The target was a YCII-related domain-containing protein from Actinomycetes. Its binding site ran from a helical surface rich in charged side chains to a neighbouring strand with backbone available for pairing.

The target sequence was: MPFYLVRYAYTGDPAGRDAHRPEHKTYLAAAADRGLILGSGPFAAGEDPGAAMIYDAADRQDVVDVVEGDPFRKHGYVASYDITEWIPIVGPWAVAAVGGKS

The binder was a nanobody of 122 residues, numbered here sequentially along the chain, and it began as: QVQLQESGGGLVQAGGSLRLSCAVSGSDIIIISAGWYRQAPGKQREFVASILSNGITSYRDSVKGRFTISRDNAKNTVYLQMNSLKPEDTAVYYCNAAISRRSNPNRVRMYWGQGTQVTVSS

Computed backbone of the complex, before any changes:
């Protein structure tokens, strides 16, 4: 299936994100349990506030549906997001995308 | 430029009804999702209802059965029908939309309206 790189840009409300982080983590963990999200994490301190996620999904609409259900999106902490299909050439995800059917 | 304009707010007696509208303007836009949020004085903004482009809706538990969200894609307009209004529904109601442009479909941005006051008297 195609891989998608998703990037969030957050609003300037870290206290709001902290308050809803458990719900957000539970939501993403459920998507990961379904095999839709292969990795997720915030940008490091000092970067513009945001996060990156890697999806393994049938199409772009499946990615949109997960993003739009994210508690951070629903509570208004996401200012924008990007969805870009990418092709892993090197590393463990290249095995999953190209030849690995585990 | 994308703009969201709410209308339909006002003063209403408890048990009454209001219909909010949110007109989304802009050239070459795709509305991925739209929704309504509300904020009472001294409280955090809270989710009320949302509707996706595929028609899937979601509601805050306290408004289920009383409020109905809908959208008219031809007019780029989102509606919130509010029935059986209660004093605790008093708040500023904000429209929100997740929008991409056909020229850059990979980027989705969130837009907020300026808000419309709903006041429900007992």
């Amino acid at each position: 299936m195609p891989f998608y790189l998703v990037r969030y840009a957050y609003t300037g409300d870290p206290a709001g994100r902290d308050a809803h982080r458990p719900e957000h983590k539970t939501y993403l963990a459920a998507a990961a349990d379904r095999g839709l999200i292969l990795g997720s994490g915030p940008f490091a301190a000092g970067e513009d506030p945001g996060a990156a996620m890697i999806y393994d999904a049938a199409d772009r609409q499946d990615v949109v549906d997960v993003v739009e259900g994210d508690p951070f999106r629903k509570h208004g902490y996401v200012a924008s997001y990007d969805i870009t299909e990418w092709i892993p050439i090197v590393g463990p995800w290249a095995v999953a995308a190209v030849g690995g059917k585990s | 430029q994308v703009q969201l304009q709410e209308s339909g707010g006002g003063l209403v007696q408890a048990g009454g009804s209001l219909r909010l509208s949110c007109a989304v303007s802009g050239s070459d836009i795709i509305i991925i999702s739209a929704g309504w949020y509300r904020q009472a004085p001294g409280k955090q903004r809270e989710f009320v209802a949302s509707i996706l482009s595929n028609g899937i809706t979601s509601y805050r538990d306290s408004v289920k059965g009383r409020f109905t969200i809908s959208r008219d894609n031809a007019k780029n307009t989102v509606y919130l029908q509010m029935n059986s209004l209660k004093p605790e529904d008093t708040a500023v109601y904000y429209c929100n939309a997740a929008i991409s442009r056909r020229s850059n479909p990979n980027r989705v941005r969130m837009y907020w309206g300026q808000g419309t006051q709903v006041t429900v008297s007992s």

Every structure and binding effect we will discuss was computed rather than measured.

At the start, the nanobody's third binding loop, CDR3, lay along the target strand, with Asn106, Val108 and Met110 making backbone hydrogen bonds to the target's Ile83, Tyr81 and Ala79. CDR1 and CDR2 gathered around the target's Glu68, while framework residues Tyr37 and Phe47 met its Lys74.

The first step put aspartate in place of Asn106 and histidine in place of Met110, and the predicted interaction was strongly disfavoured. Asn106 had hydrogen-bonded to the target's Arg60, and Met110 had nestled among its Arg73, Val78, Ala79 and Tyr81. A stiffer, more polar ring may have fitted poorly there, but the variant could not be placed reliably, so the cause stayed open.

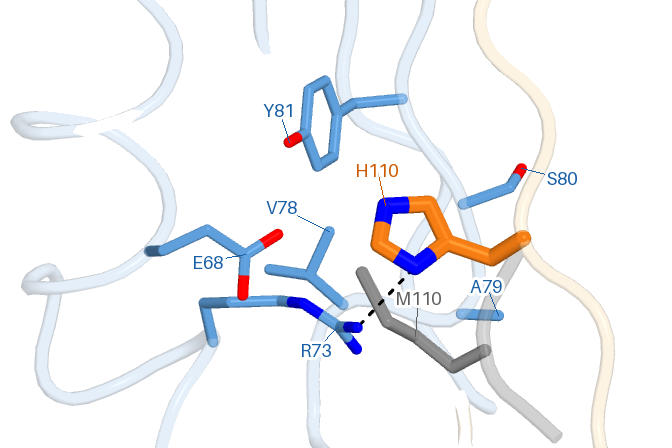
Histidine (orange) in place of the binder's Met110 (gray), with target residues including Arg73, Val78, Ala79 and Tyr81 in blue. Here and below, any dashes link polar atoms that lie close in one sampled model; the discussion ignores those that don't recur across predictions.

Grafting on tyrosine in place of Asn96 and leucine in place of Val108 greatly loosened the modelled grip. These CDR3 residues had respectively hydrogen-bonded to the target's Arg73 and rested against its Tyr81. Both replacements were larger, which suggested crowding, though no dependable structure emerged to show it.

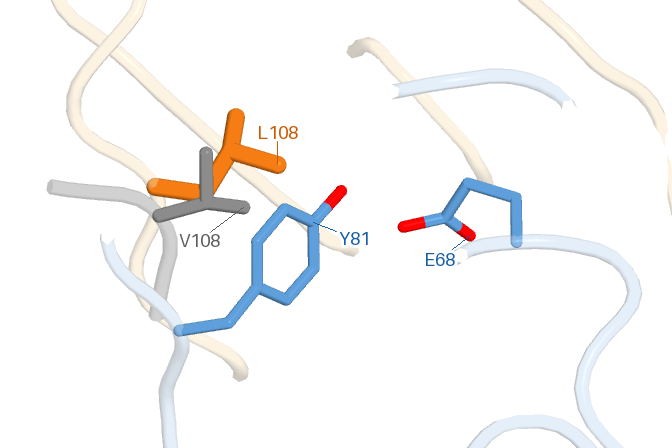
Leucine in place of Val108, overlaid on the earlier pose beside the target's Glu68 and Tyr81.

With glutamine in place of Ile32 in CDR1 and tyrosine in place of Leu52 in CDR2, the nanobody was predicted to bind far worse. Both original side chains had leaned on the target's Glu68, whose carbon stem offers a surface for aliphatic groups. Added polarity or bulk may have spoiled that fit, but the new arrangement was uncertain.

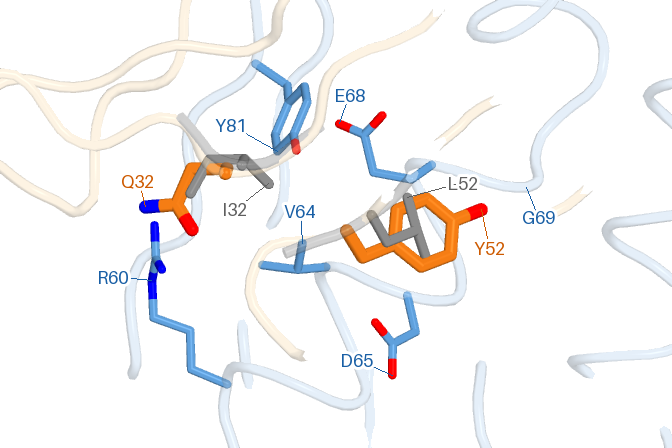
Tyrosine in place of Leu52 and glutamine in place of Ile32, near the target's Val64, Asp65 and Glu68.

Under the next changes, glycine in place of Ala97 and glutamate in place of Val108, the computed interaction was heavily disfavoured. Ala97, in CDR3, had made no consistent contact. Glycine could have slackened the loop, or a charge could have been unwelcome against the target's Tyr81; without a trustworthy pose, both remained guesses.

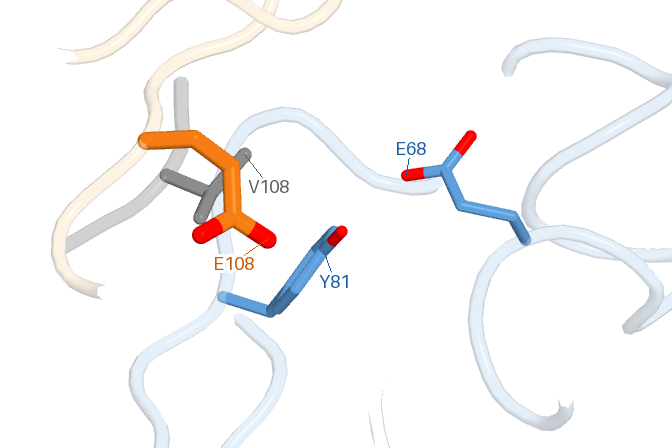
Glutamate in place of Val108, overlaid on the earlier pose beside the target's Glu68 and Tyr81.

Putting arginine in place of Ser33 and methionine in place of Asn106 sharply weakened the predicted hold. Ser33, in CDR1, had hydrogen-bonded to the target's Glu68 and Arg73. Arginine was perhaps too long for that space, and methionine lacked the amide that had served the target's Arg60, but the new contacts could not be established.

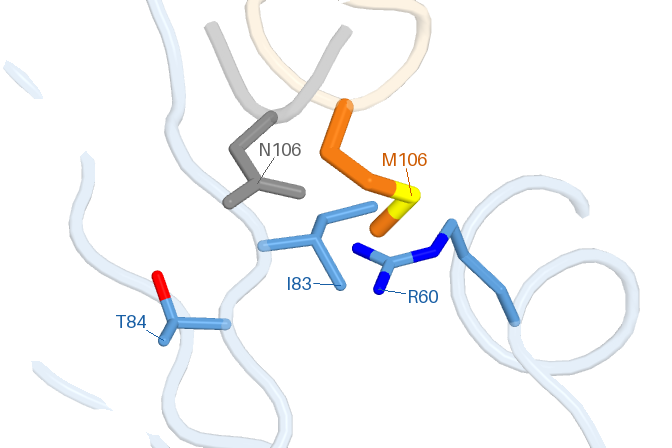
Methionine in place of Asn106, overlaid on the earlier pose near the target's Arg60, Ile83 and Thr84.

With arginine in place of Asn54 and glutamine in place of Met110, the nanobody was expected to bind better than the starting design. Asn54, in CDR2, had only grazed the target's Asp65; arginine lay against its Gln61 and formed salt bridges with its Asp62 and Asp65. Gln110 kept the backbone pairing and traded some of methionine's packing for hydrogen bonds to the target's Arg73 and Gly76 backbone. The binder's Ser53 also gained a hydrogen bond to the target's Gln61, while Ser33 lost its bond to the target's Arg73. Either change could have helped, and both went forward in the current lead.

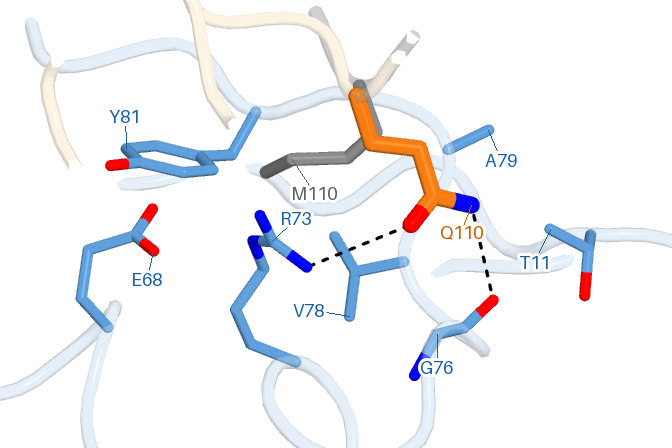
Glutamine in place of Met110, among the target's Arg73, Gly76, Val78 and Ala79.

With asparagine back in place of Arg54 and aspartate in place of Gln110, the modelled interaction was strongly disfavoured. The CDR2 salt bridges vanished, and the binder's Ile32 left the target's Glu68. Asp110 formed a salt bridge with the target's Arg73 but no longer reached its Gly76. That new charge pair apparently could not repay the losses.

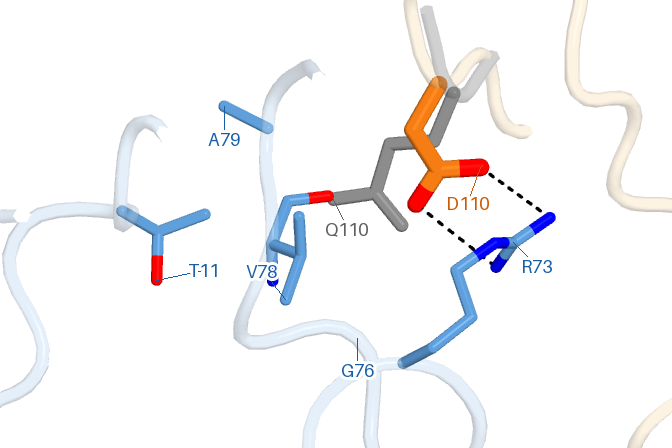
Aspartate in place of Gln110, near the target's Arg73, Gly76 and Ala79.

Grafting serine in place of Arg107 onto the current lead left its predicted grip about the same. This CDR3 arginine had made a hydrogen bond to the target's Ser80 and a salt bridge to its Asp82; serine simply hydrogen-bonded to that aspartate. The positive charge therefore seemed dispensable, though the lead retained arginine.

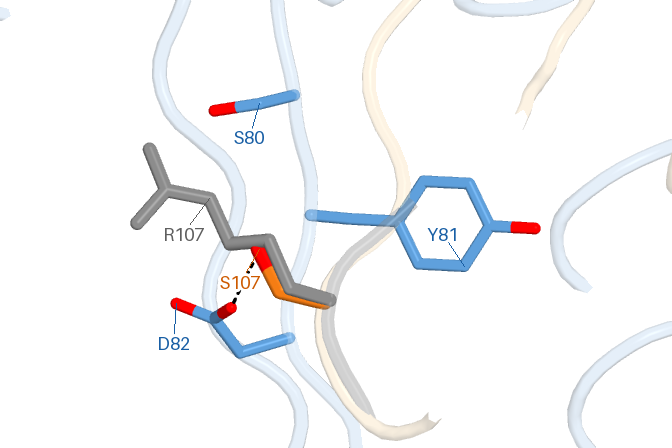
Serine in place of Arg107, beside the target's Ser80, Tyr81 and Asp82.

Given leucine in place of Val108 and histidine in place of Arg109, the nanobody was computed to bind far worse. These positions still touched the target's Tyr81 and Ser80, so local contacts explained little. Farther off, the binder's Ile32, Phe47 and Asn106 lost their packing against the target's Glu68, Lys74 and Ile83. Perhaps the altered strand had nudged the whole nanobody.

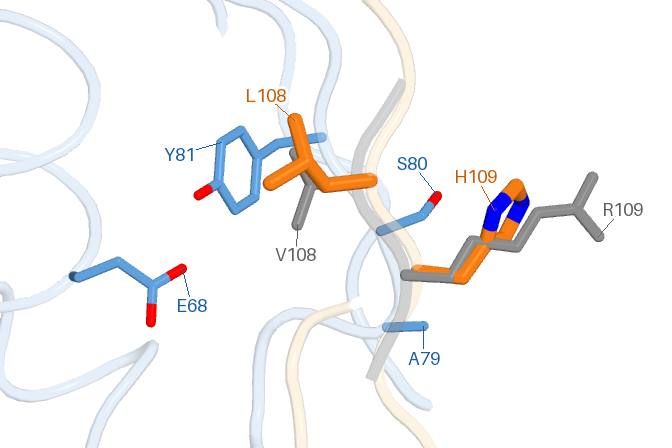
Leucine in place of Val108 and histidine in place of Arg109, near the target's Ser80 and Tyr81.

Under a single change in CDR2, aspartate in place of Ser58, the predicted interaction was favoured. Serine had scarcely reached the target's Lys74, whereas aspartate formed a salt bridge with it. The likely benefit was an opposite charge beside a lysine already held by the framework. Asp58 joined the current lead.

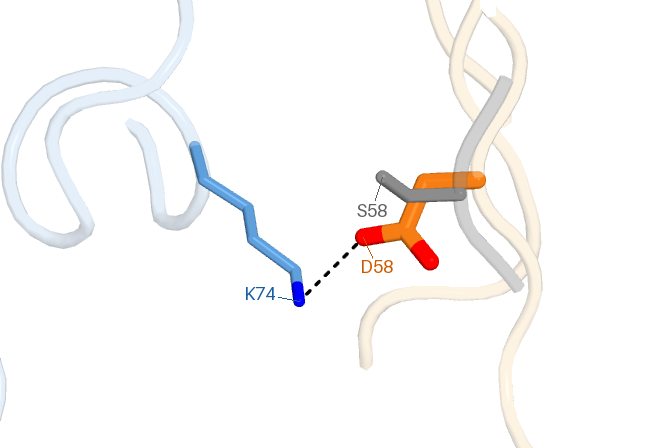
Aspartate in place of Ser58, beside the target's Lys74.

Introducing asparagine in place of Arg54 and tyrosine in place of Gln110 loosened the modelled grip. Tyrosine gave up the target's Gly76 but hydrogen-bonded to its Glu68 and spread across its Arg73 and the stretch from Val78 to Tyr81. Asn54 merely brushed the target's Asp65. The lost salt bridges may have outweighed the broader packing, although tyrosine itself could have carried a cost.

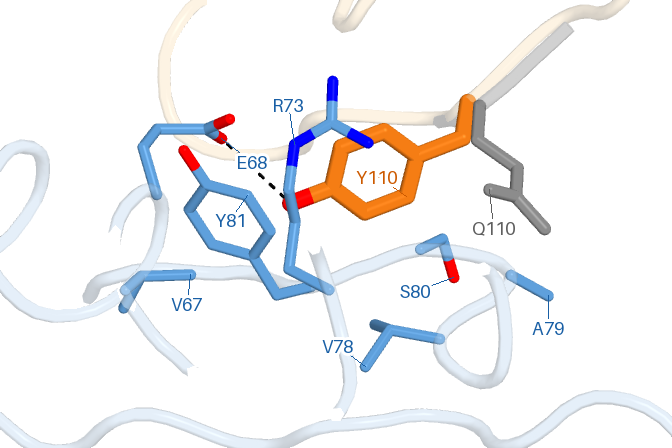
Tyrosine in place of Gln110, among the target's Glu68, Arg73, Ala79 and Tyr81.

With alanine in place of Ser33 and isoleucine in place of Val108, the nanobody was expected to bind much worse. In the current lead, Ser33 again hydrogen-bonded to the target's Glu68 and Arg73, which alanine's side chain cannot do. Isoleucine added bulk where valine had met the target's Tyr81. Either might have mattered, and the complex had no convincing modelled arrangement.

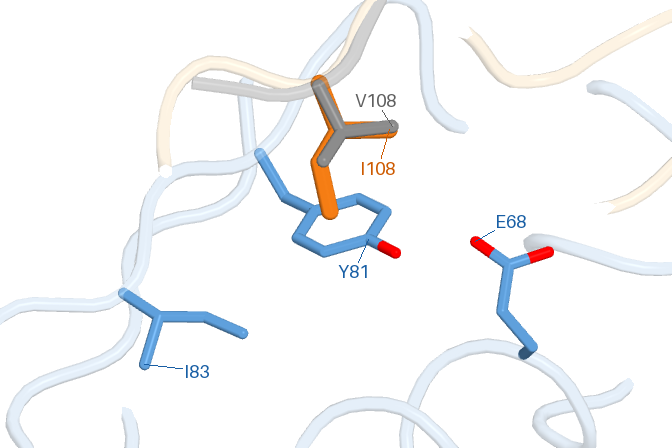
Isoleucine in place of Val108, overlaid on the earlier pose near the target's Glu68, Tyr81 and Ile83.

The next step put glycine in place of Ser53 and leucine in place of Asn106, and the computed interaction was strongly disfavoured. Glycine lost CDR2's hydrogen bond to the target's Gln61. Leucine kept the backbone pairing with the target's Ile83 but lost the packing there and the bond to its Arg60. Removing these polar groups plausibly accounted for the decline.

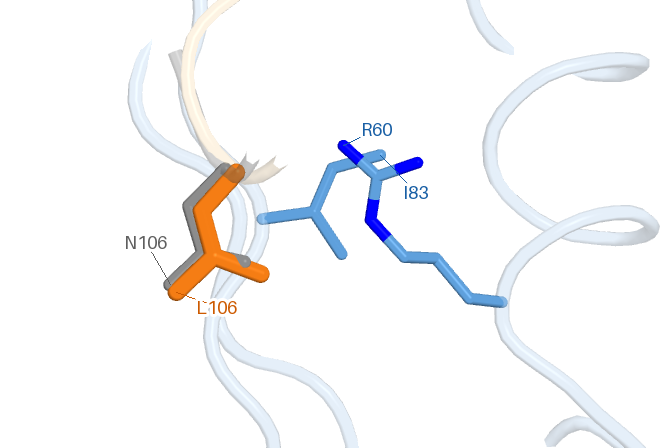
Leucine in place of Asn106, beside the target's Arg60 and Ile83.

Grafting on arginine in place of Leu52 and lysine in place of Arg109 left the predicted hold essentially unchanged. Arg52 still rested on the target's Glu68 and also reached its Gly69, while Lys109 stayed against its Ser80. The binder's Arg54 lost its packing with the target's Gln61, and Asn96 its bond to the target's Arg73. The long, flexible replacements seemed to be adequate substitutes, but neither was kept.

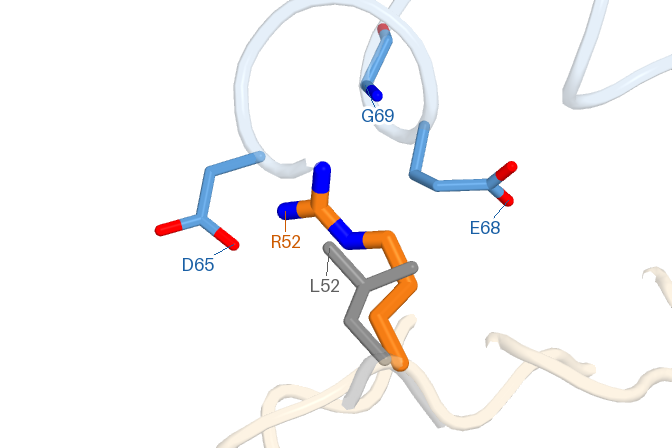
Arginine in place of Leu52, near the target's Asp65, Glu68 and Gly69.

With threonine in place of Arg54 and glutamine in place of Asp58, the nanobody was predicted to bind far worse. Threonine made no lasting contact, and neighbouring Ser53 let go of the target's Gln61. Glutamine offered the target's Lys74 only a hydrogen bond. CDR2 had thus lost its salt bridges at both positions, supporting the idea that matching charges mattered here.

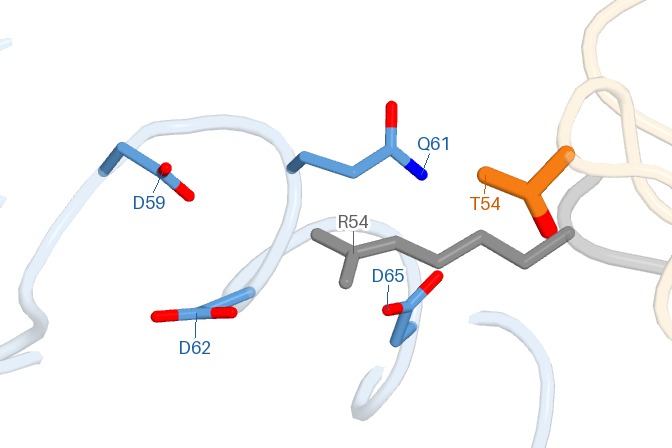
Threonine in place of Arg54, near the target's Gln61, Asp62 and Asp65.

For tyrosine in place of Asp58 and phenylalanine in place of Asn106, the modelled interaction was heavily disfavoured. Tyrosine lay against the target's Gly69 and Lys74, phenylalanine against its Arg60, and the binder's Leu52 gained contact with the target's Asp65. This packing appeared to be a poor exchange for Asp58's salt bridge and Asn106's side-chain hydrogen bond.

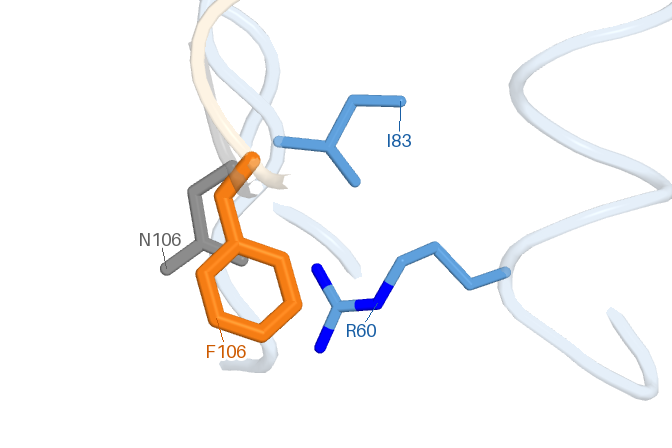
Phenylalanine in place of Asn106, beside the target's Arg60 and Ile83.

Putting valine in place of Ile32 and proline in place of Arg107 improved the predicted grip. Valine preserved the contact with the target's Glu68, while proline gave up the salt bridge to its Asp82 and only skimmed the strand. Nearby, the binder's Pro105 gained packing and a backbone hydrogen bond with the target's Arg60. The binder's Asn106 settled against the target's Asp82 and lost its backbone-to-backbone bond with the target's Ile83. Proline may have reshaped the loop, though this step did not separate the changes. Both entered the current lead.

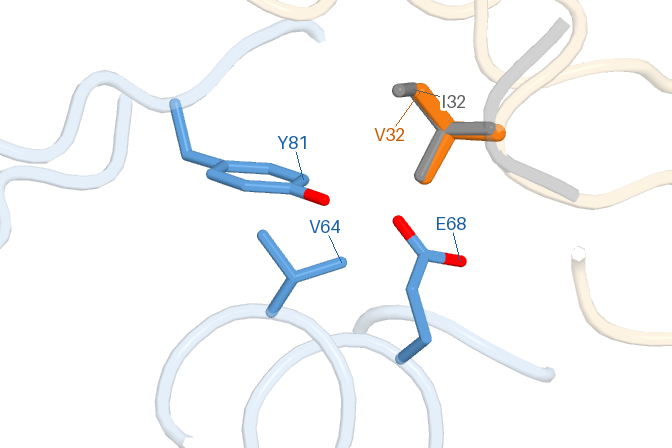
Valine in place of Ile32, near the target's Val64, Glu68 and Tyr81.

With alanine in place of Pro107, the nanobody was expected to bind worse. Alanine also hardly touched the target, but the neighbouring contacts reverted: the binder's Pro105 left the target's Arg60, and Asn106 left the target's Asp82 and resumed its earlier backbone pairing. This suggested that proline's ring helped by constraining the loop, and proline stayed.

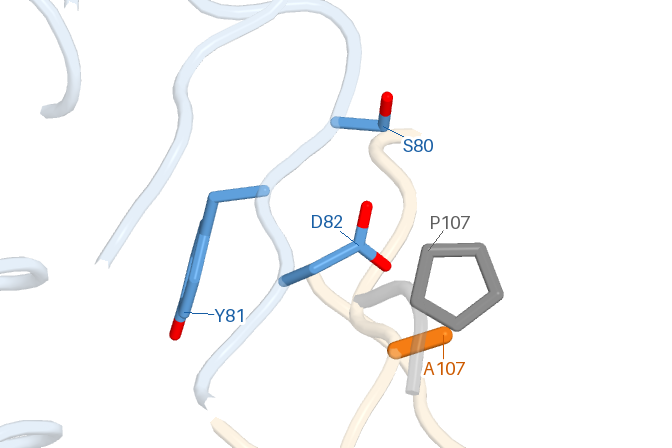
Alanine in place of Pro107, beside the target's Ser80, Tyr81 and Asp82.

The best design overall therefore carried Val32, Arg54, Asp58, Pro107 and Gln110, and was predicted to bind far better than the start, with a confidently modelled interface.

Its sequence was: QVQLQESGGGLVQAGGSLRLSCAVSGSDIIIVSAGWYRQAPGKQREFVASILSRGITDYRDSVKGRFTISRDNAKNTVYLQMNSLKPEDTAVYYCNAAISRRSNPNPVRQYWGQGTQVTVSS

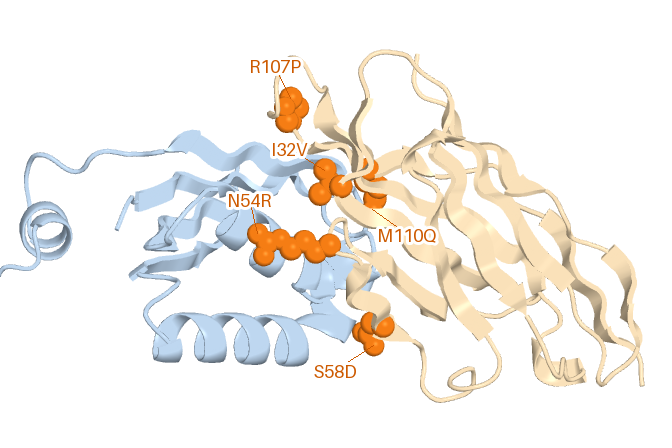
The final complex, with the target pale blue, the binder pale orange and side chains that differ from the start as orange spheres.

So what did this target want from a binder? Along its helical surface, the predictions favoured complementary charges: arginine at binder position 54 for the acidic patch around the target's Asp65, and aspartate at 58 for its Lys74, beside the framework aromatics Tyr37 and Phe47. Around the target's Glu68 and Arg73, the favoured binder had an aliphatic residue at 32, a side chain able to pack at 52, and small hydrogen-bonding residues at 33 and 96.

Along the strand, the predictions favoured a CDR3 with asparagine at 106 for the target's Arg60, proline at 107 apparently for shape, compact valine at 108 against the target's Tyr81, and glutamine at 110 reaching its Arg73 and Gly76. They argued against removing the charges at binder positions 54 and 58, replacing Ser33, making 106 hydrophobic, or enlarging 108, although each of those warnings came from paired changes. Extra packing did not improve predicted binding where well-placed salt bridges were lost along with it.